# Substitutions in a minibinder against a DUF4142 protein

The target is a DUF4142 domain-containing protein from an unclassified Aquabacterium. Its site is mostly helical, mixing leucine, alanine and methionine with positively charged lysine and arginine.

Target sequence: MHALPGVLCALLLSLSHAPMACAQSQALPHPPTAASAASPPAVTLVHKLPQADADFLHDAIQQCLTNAQSSQLALETSRDTQVKNLAQQILTQHAKTRDQLVTLAMAKGVEVPTTPSLTQKARLMMLSMRDGGSFDKDYIRSWAIAANEAAVELFQKAAAEADDNDVRALAKEAVPAMQHAVELARSLQLSNAQSKADN

Starting binder, 89 residues: MKIELTPEELEALIKEMEKKFDMSPEDLDDLIDEFFEEYADEDFKPPPGLSEEGKKIYGYVALIILQEKMPPEEFEEFLEKLKKKLKEK

A model of the two together, with the target as the first chain:
């Protein structure tokens, strides 16, 4: 009956939003499209995205919004300067990525979510119920690390599998910043563990 | 920033949990209590002082996270072990 006690501790590291893949740089060597008023026929058609590409844009926007809100909570709740610095960097990065995704979603005719999903909102409430060092631990482990790793997987899958060139390029471009955020978060987590051991 | 579920959102979450686990809300609450008592480490347990509504939401999220992180066969086996323990109480 006690087969899983240590495993449950580790289970806050989420694989639940496992984006699966890396993209090639498929950035456009092509000249701008003929949508300019000076050149092409008057038809201005928005190319309809395959459902998987549209779903990625929707899900990625919600993920960025949710991750940014977790970091905003950390800025408001934590008294640890290093946690606040990490949260500010993640907030800035996800806000930038969300703006790019929103711009692309609008250009492709994809509806833009403006709120977290119900489950995402409940997860944010779970974080908000903590304070002090318990908050800092949960934020670093579940959000700064786990949620950003899930975002990397989501974006890597789109970078590899999306049909739309702009979707693939955006997804590929966003991954390094998210990976860097994970590296910073893991370094802080290790530093905090080392400090307690040395005392 | 305030992050709260409206009453409508809470009702929707409860219905999602009922469907997801094929359990009544009362049975889910019992299952979750057993999980926190027997298997969760201290860092995963709900903080003290939560309202009853807060404890419910916390437990639901914990169960969702657990299901997402475990291989499906392991999670189902784990659920059955918990259900069996509850029947023995």
């Amino acid at each position: 009956m006690h087969a899983l006690p240590g495993v449950l501790c580790a289970l806050l590291l989420s694989l639940s939003h496992a984006p699966m893949a890396c993209a090639q740089s498929q950035a456009l060597p092509h000249p701008p499209t003929a949508a300019s008023a000076a050149s092409p026929p008057a038809v201005t058609l928005v190319h309809k995205l395959p459902q998987a590409d549209a779903d990625f844009l929707h899900d990625a926007i919600q993920q960025c919004l949710t991750n940014a809100q977790s970091s905003q909570l950390a800025l408001e709740t934590s008294r640890d300067t290093q946690v606040k610095n990490l949260a500010q960097q993640i907030l800035t990065q996800h806000a930038k990525t969300r703006d790019q995704l929103v711009t692309l979603a609008m250009a492709k005719g994809v509806e833009v979510p403006t709120t977290p999903s119900l489950t995402q909102k409940a997860r944010l409430m779970m974080l908000s119920m903590r304070d002090g060092g318990s908050f800092d631990k949960d934020y670093i482990r579940s959000w700064a690390i786990a949620a950003n790793e899930a975002a990397v997987e989501l974006f890597q899958k789109a970078a590899a599998e999306a049909d739309d060139n702009d979707v693939r390029a955006l997804a590929k471009e966003a991954v390094p910043a998210m990976q860097h955020a994970v590296e910073l978060a893991r370094s802080l987590q290790l530093s905090n563990a080392q400090s307690k051991a040395d005392n | 920033m305030k992050i709260e579920l409206t009453p409508e959102e809470l009702e929707a979450l409860i219905k999602e949990m009922e469907k997801k686990f094929d359990m009544s809300p009362e049975d889910l609450d019992d299952l979750i209590d057993e999980f926190f008592e027997e298997y969760a480490d201290e860092d995963f347990k709900p903080p003290p002082g939560l309202s009853e509504e807060g404890k419910k939401i916390y437990g639901y999220v914990a169960l969702i996270i657990l299901q997402e992180k475990m291989p499906p066969e392991e999670f189902e086996e784990f659920l059955e072990k918990l259900k069996k323990k509850l029947k023995e109480k």

All structures and binding outcomes here come from computation, not experiment. Substitutions are always in the binder, and residues numbered above 89 always belong to the target.

## Design 1: Ile13, Trp44 and Ile61

This design puts isoleucine in place of both Leu13 and Val61, and tryptophan in place of Phe44. Leu13 touches target Leu118, Phe44 meets target Leu12, and Val61 rests against Ala122, Arg123 and Met126. If these substitutions are applied, predicted binding falls sharply. No reliable pose emerges, so contacts cannot assign blame. The starting binder remains the running best.

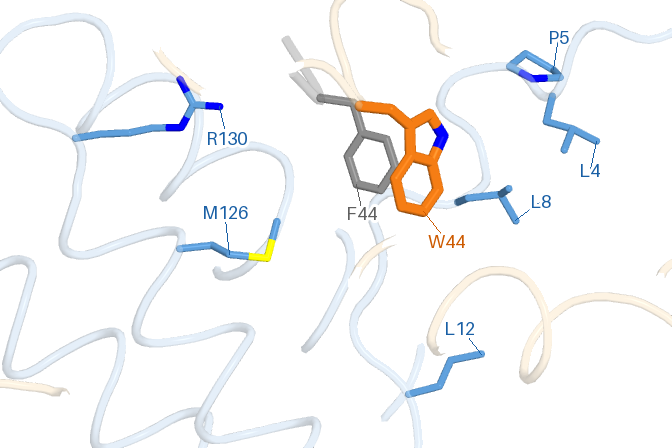
Tryptophan in place of Phe44 near target Leu8, Leu12 and Met126, with the old side chain gray, the new one orange and target residues blue. Throughout, dashed lines are the polar contacts of just the one model drawn; only those that persist from model to model count as bonds in the text.

## Design 2: Val1, Tyr40 and Thr58

Valine goes in place of Met1, tyrosine in place of Ala40 and threonine in place of Tyr58. Met1 lies against target Gln69, Gln72 and Leu73, while Ala40 grazes target Leu8. Tyr58, in helix 3, covers Met126 and Met129 and hydrogen-bonds to Arg130. The prediction is reduced binding. In a shifted pose, Val1 touches only target Glu76, Thr58 only Met126, and Tyr40 nothing consistently. The shorter side chains probably cover too little, though no substitution is isolated.

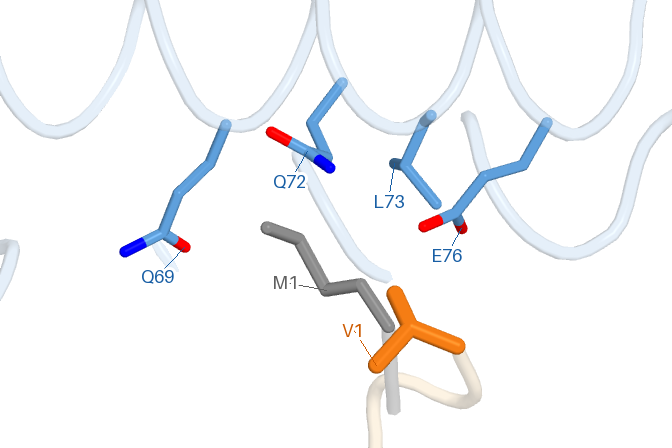
Valine in place of Met1, with target Gln69, Gln72, Leu73 and Glu76.

## Design 3: Ile13, Ile39 and Ala61

Isoleucine stands in place of both Leu13 and Tyr39, and alanine in place of Val61. The old residues respectively touch Leu118, brush target Pro5, and meet Ala122, Arg123 and Met126. With these applied, predicted binding is greatly reduced. The binder shifts, Ala61 misses Arg123, and binder Glu4 loses its backbone hydrogen bond to Lys121. Ile13 still touches Leu118, but its presence in design 1 too makes it a suspect.

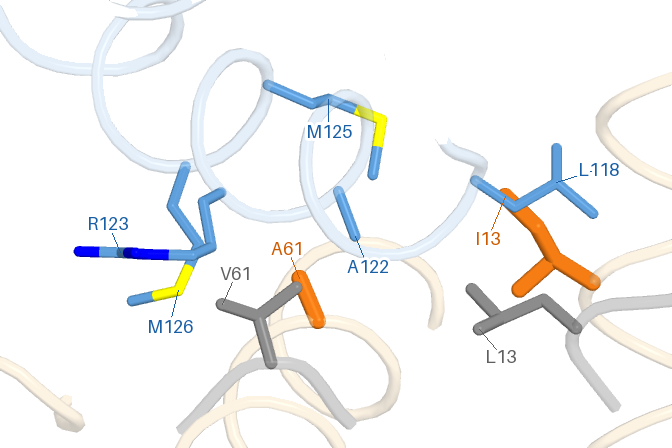
Alanine in place of Val61 and isoleucine in place of Leu13, with target Leu118, Ala122, Arg123 and Met126.

## Design 4: Methionine in place of Ile57

Ile57, in helix 3, sits against Ala122 and Met125. What methionine does to modelled binding is weaken it greatly. Met57 only grazes Ala122, and neighboring Tyr58 loses Met129. Branched isoleucine probably fills this space better than a flexible chain.

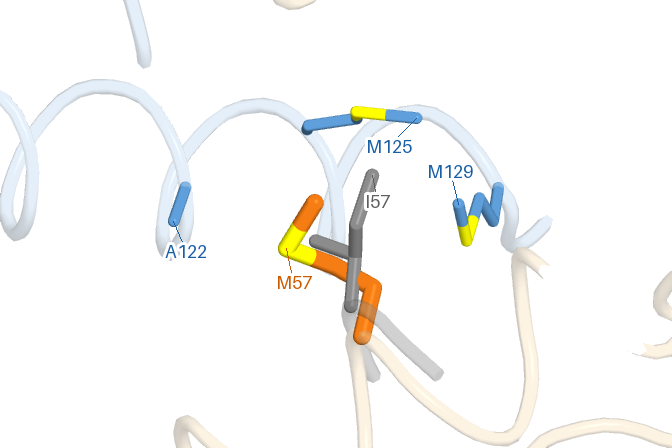
Methionine in place of Ile57, with target Ala122, Met125 and Met129.

## Design 5: Met9, Val66 and Trp68

Methionine goes in place of Glu9, valine in place of Leu66 and tryptophan in place of Glu68. The glutamates form salt bridges with Lys121 and Arg123 respectively, and Leu66 touches target Leu11. The variant is expected to bind far more weakly than the running best. It cannot be placed with confidence. Removing two charge pairs is a plausible but unproven cause.

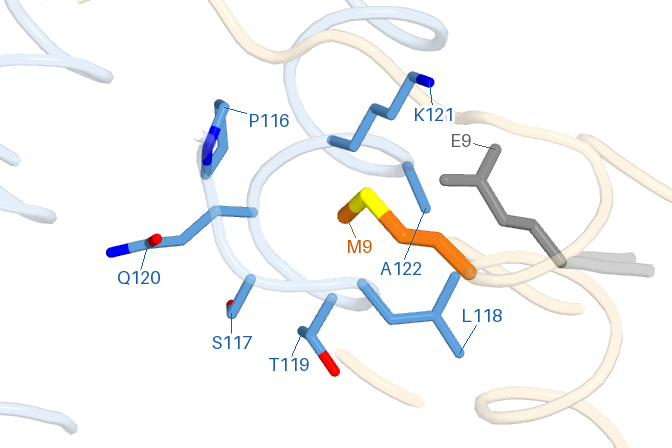
Methionine in place of Glu9, overlaid on the earlier pose, with target Leu118 and Lys121.

## Design 6: Serine in place of Glu16

Glu16, in helix 1, skims Leu118 and Thr119. The serine variant shows poorer predicted binding. Ser16 makes no lasting contact, and the pose shifts, bringing binder Pro47 against Arg130. Such light contacts explain little, but serine may destabilize the helix.

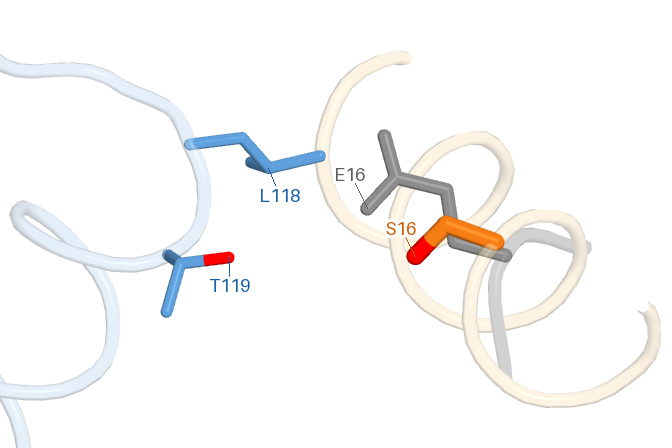
Serine in place of Glu16, with target Leu118 and Thr119.

## Design 7: Lysine in place of Gly54

Gly54, in helix 3, scarcely reaches Met129. If lysine is introduced, predicted binding goes up, making this the running best. Lys54 lies against Met129, probably through its hydrocarbon stem, and may also steady the helix.

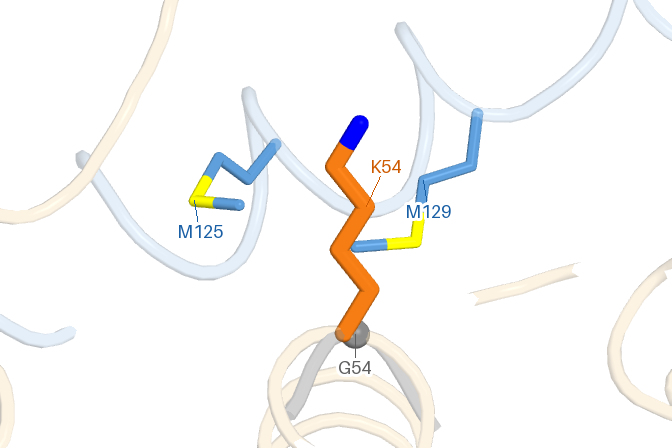
Lysine in place of Gly54, with target Met125 and Met129.

## Design 8: Alanine in place of Leu50

Leu50 contacts Met129 from a loop. The predicted call for alanine is reduced binding. Ala50 hardly reaches Met129, and binder Ile65 loses its packing against Met126. A new salt bridge from binder Asp43 to Arg141 apparently cannot repay the lost nonpolar contact.

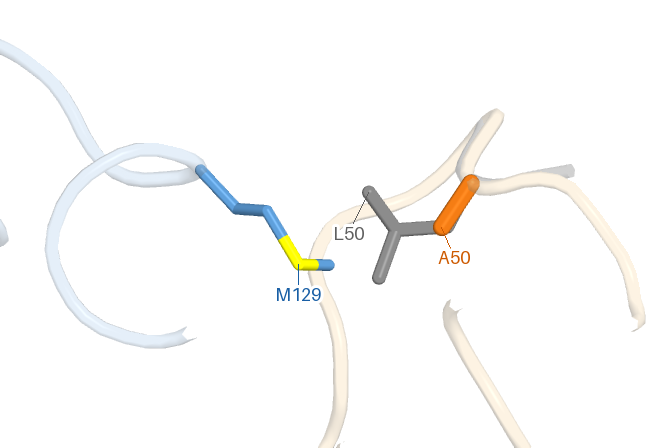
Alanine in place of Leu50, with target Met129.

## Design 9: Thr3, His16 and Leu58

This design has threonine in place of Ile3, histidine in place of Glu16 and leucine in place of Tyr58. Ile3 touches Lys121, Leu124 and Met125, Glu16 skims Leu118 and Thr119, and Tyr58 engages Met126, Met129 and Arg130. With all three applied, computed binding is much reduced. No dependable pose results, so lost hydrophobic coverage is only a possible explanation.

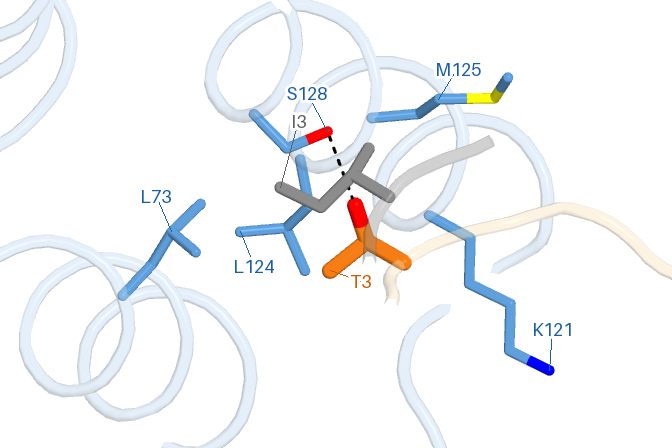
Threonine in place of Ile3, with target Leu73, Lys121, Leu124 and Met125.

## Design 10: Tryptophan in place of Leu50

The running best still holds Leu50 against Met129. What tryptophan does to predicted binding is weaken it severely. Trp50 keeps that contact, but the binder moves, separating Tyr58 from Met129 and breaking the backbone hydrogen bond between Asp43 and Arg130. Tryptophan seems too large where alanine seems too small.

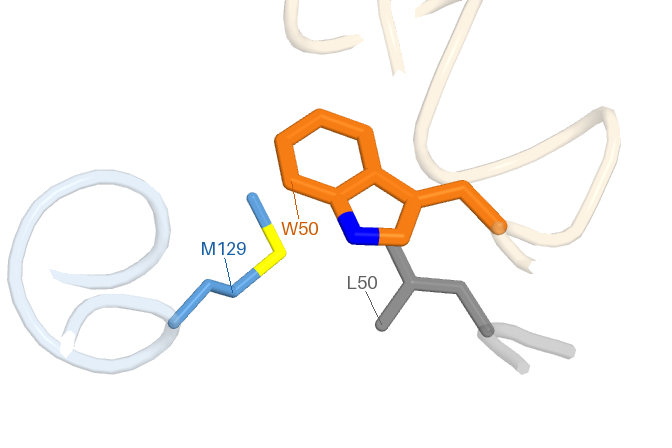
Tryptophan in place of Leu50, with target Met129.

## Design 11: Tryptophan in place of Tyr58

Tyr58 spans Met126 and Met129 and hydrogen-bonds to Arg130. The tryptophan variant is expected to bind more strongly than the running best and replaces it, retaining Lys54. Trp58 gives up the hydrogen bond but lies against all three residues, while binder Asp43 gains a salt bridge to Arg141. The broader ring probably buries more of this patch.

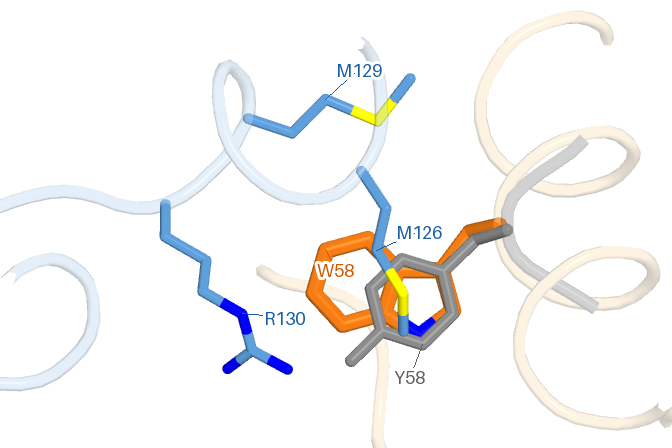
Tryptophan in place of Tyr58, with target Met126, Met129 and Arg130.

## Design 12: Isoleucine in place of Leu5

Leu5, in the opening loop, touches Lys121 and Met125. The isoleucine variant shows essentially unchanged predicted binding, so Leu5 stays. Ile5 meets Ala122 and Met125, while binder Ile3 loses Lys121, apparently an even trade.

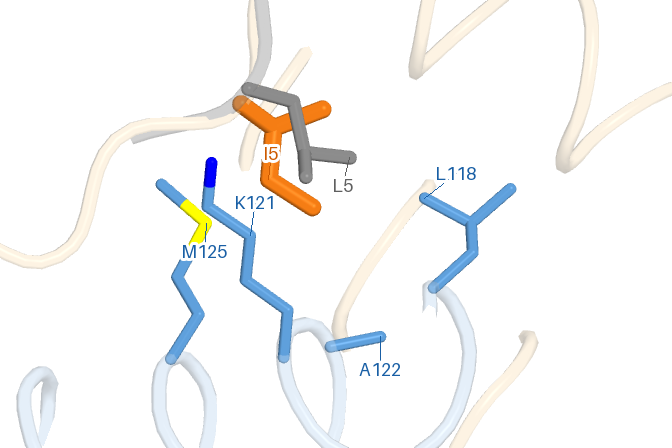
Isoleucine in place of Leu5, with target Lys121, Ala122 and Met125.

## Design 13: Serine in place of Leu13

Leu13 rests on Leu118 from helix 1. If serine is introduced, modelled binding drops steeply. Ser13 only brushes Leu118. The shifted binder gains contacts elsewhere, but its Ile3 loses Lys121 and Met125, and its Glu4 loses the hydrogen bond to Lys121. The leucine pair probably anchors this end.

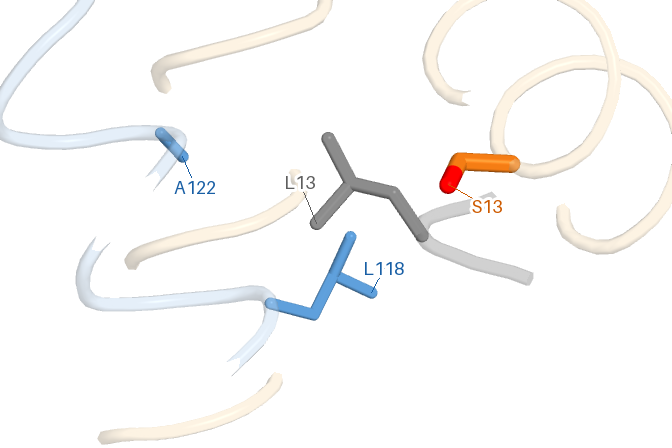
Serine in place of Leu13, with target Leu118 and Ala122.

## Design 14: Tyrosine in place of Glu9

Glu9, in helix 1, touches Leu118 and pairs with the charge of Lys121. The prediction for tyrosine is far weaker binding. Tyr9 meets Lys121 and Met125 in an altered pose, while binder Ile3, Glu4 and Leu5 all lose contacts with Lys121. Consistent with design 5, the salt bridge appears to organize this region.

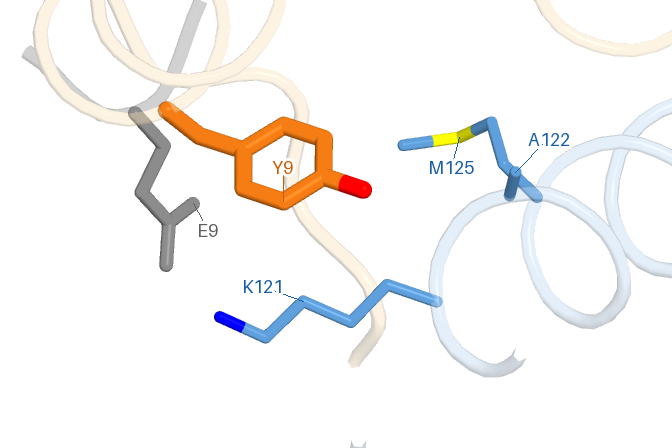
Tyrosine in place of Glu9, with the old binder overlaid on the new pose beside target Lys121, Ala122 and Met125.

## Design 15: Ala45, Ala61 and Val65

Alanine goes in place of both Lys45 and Val61, and valine in place of Ile65. In the running best, loop residue Lys45 has no stable contact, Val61 meets Ala122, Arg123 and Met126, and Ile65 grazes Met126. With these applied, predicted binding is enhanced, and all three carry forward.

Ala61 keeps all three partners, binder Val65 and Ile64 gain Arg123, and Leu13 gains Thr119, although Ile3 loses Lys121. Smaller side chains may let helix 3 settle closer. No single substitution can take credit, and Ala61 also appears in design 3, so its companions seem to matter.

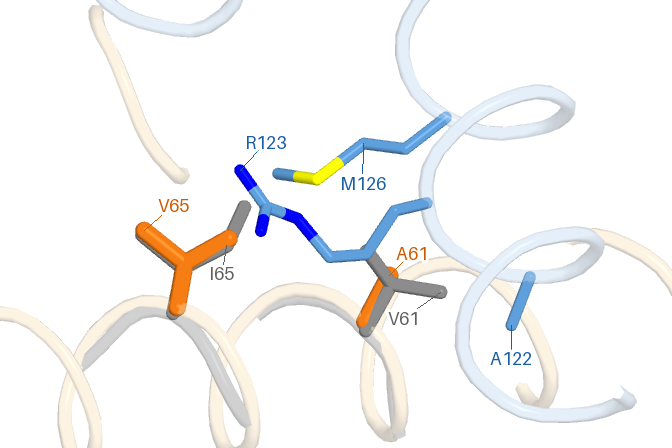
Alanine in place of Val61 and valine in place of Ile65, with the old binder overlaid on the new pose beside target Ala122, Arg123 and Met126.

## What the target wants

Design 15 is the best overall, carrying Ala45, Lys54, Trp58, Ala61 and Val65, and is predicted to bind far better than the start.

Final sequence: MKIELTPEELEALIKEMEKKFDMSPEDLDDLIDEFFEEYADEDFAPPPGLSEEKKKIWGYAALIVLQEKMPPEEFEEFLEKLKKKLKEK

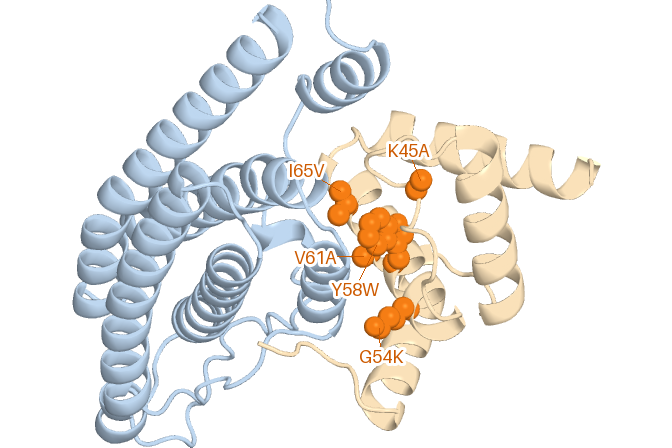
The final complex, with the target pale blue, the binder pale orange and substituted side chains as orange spheres.

The predictions favor fitted coverage of the target's methionine-rich helix: leucine at binder position 50, lysine rather than glycine at 54, isoleucine at 57 and tryptophan at 58. Small residues at 61 and 65 suit the surface around Arg123, at least together with Ala45. Leucine at 13 covers Leu118, and position 5 accepts leucine or isoleucine.

Around this core, the modelled interface pairs binder acids with target bases: Glu9 with Lys121, Glu68 with Arg123, Glu42 with Lys137, and Asp43 with Lys137 and Arg141. Of these acids, only Glu9 is tested alone. The predictions disfavor removing its charge, placing serine at 13 or 16, using methionine at 57, or making position 50 much smaller or larger.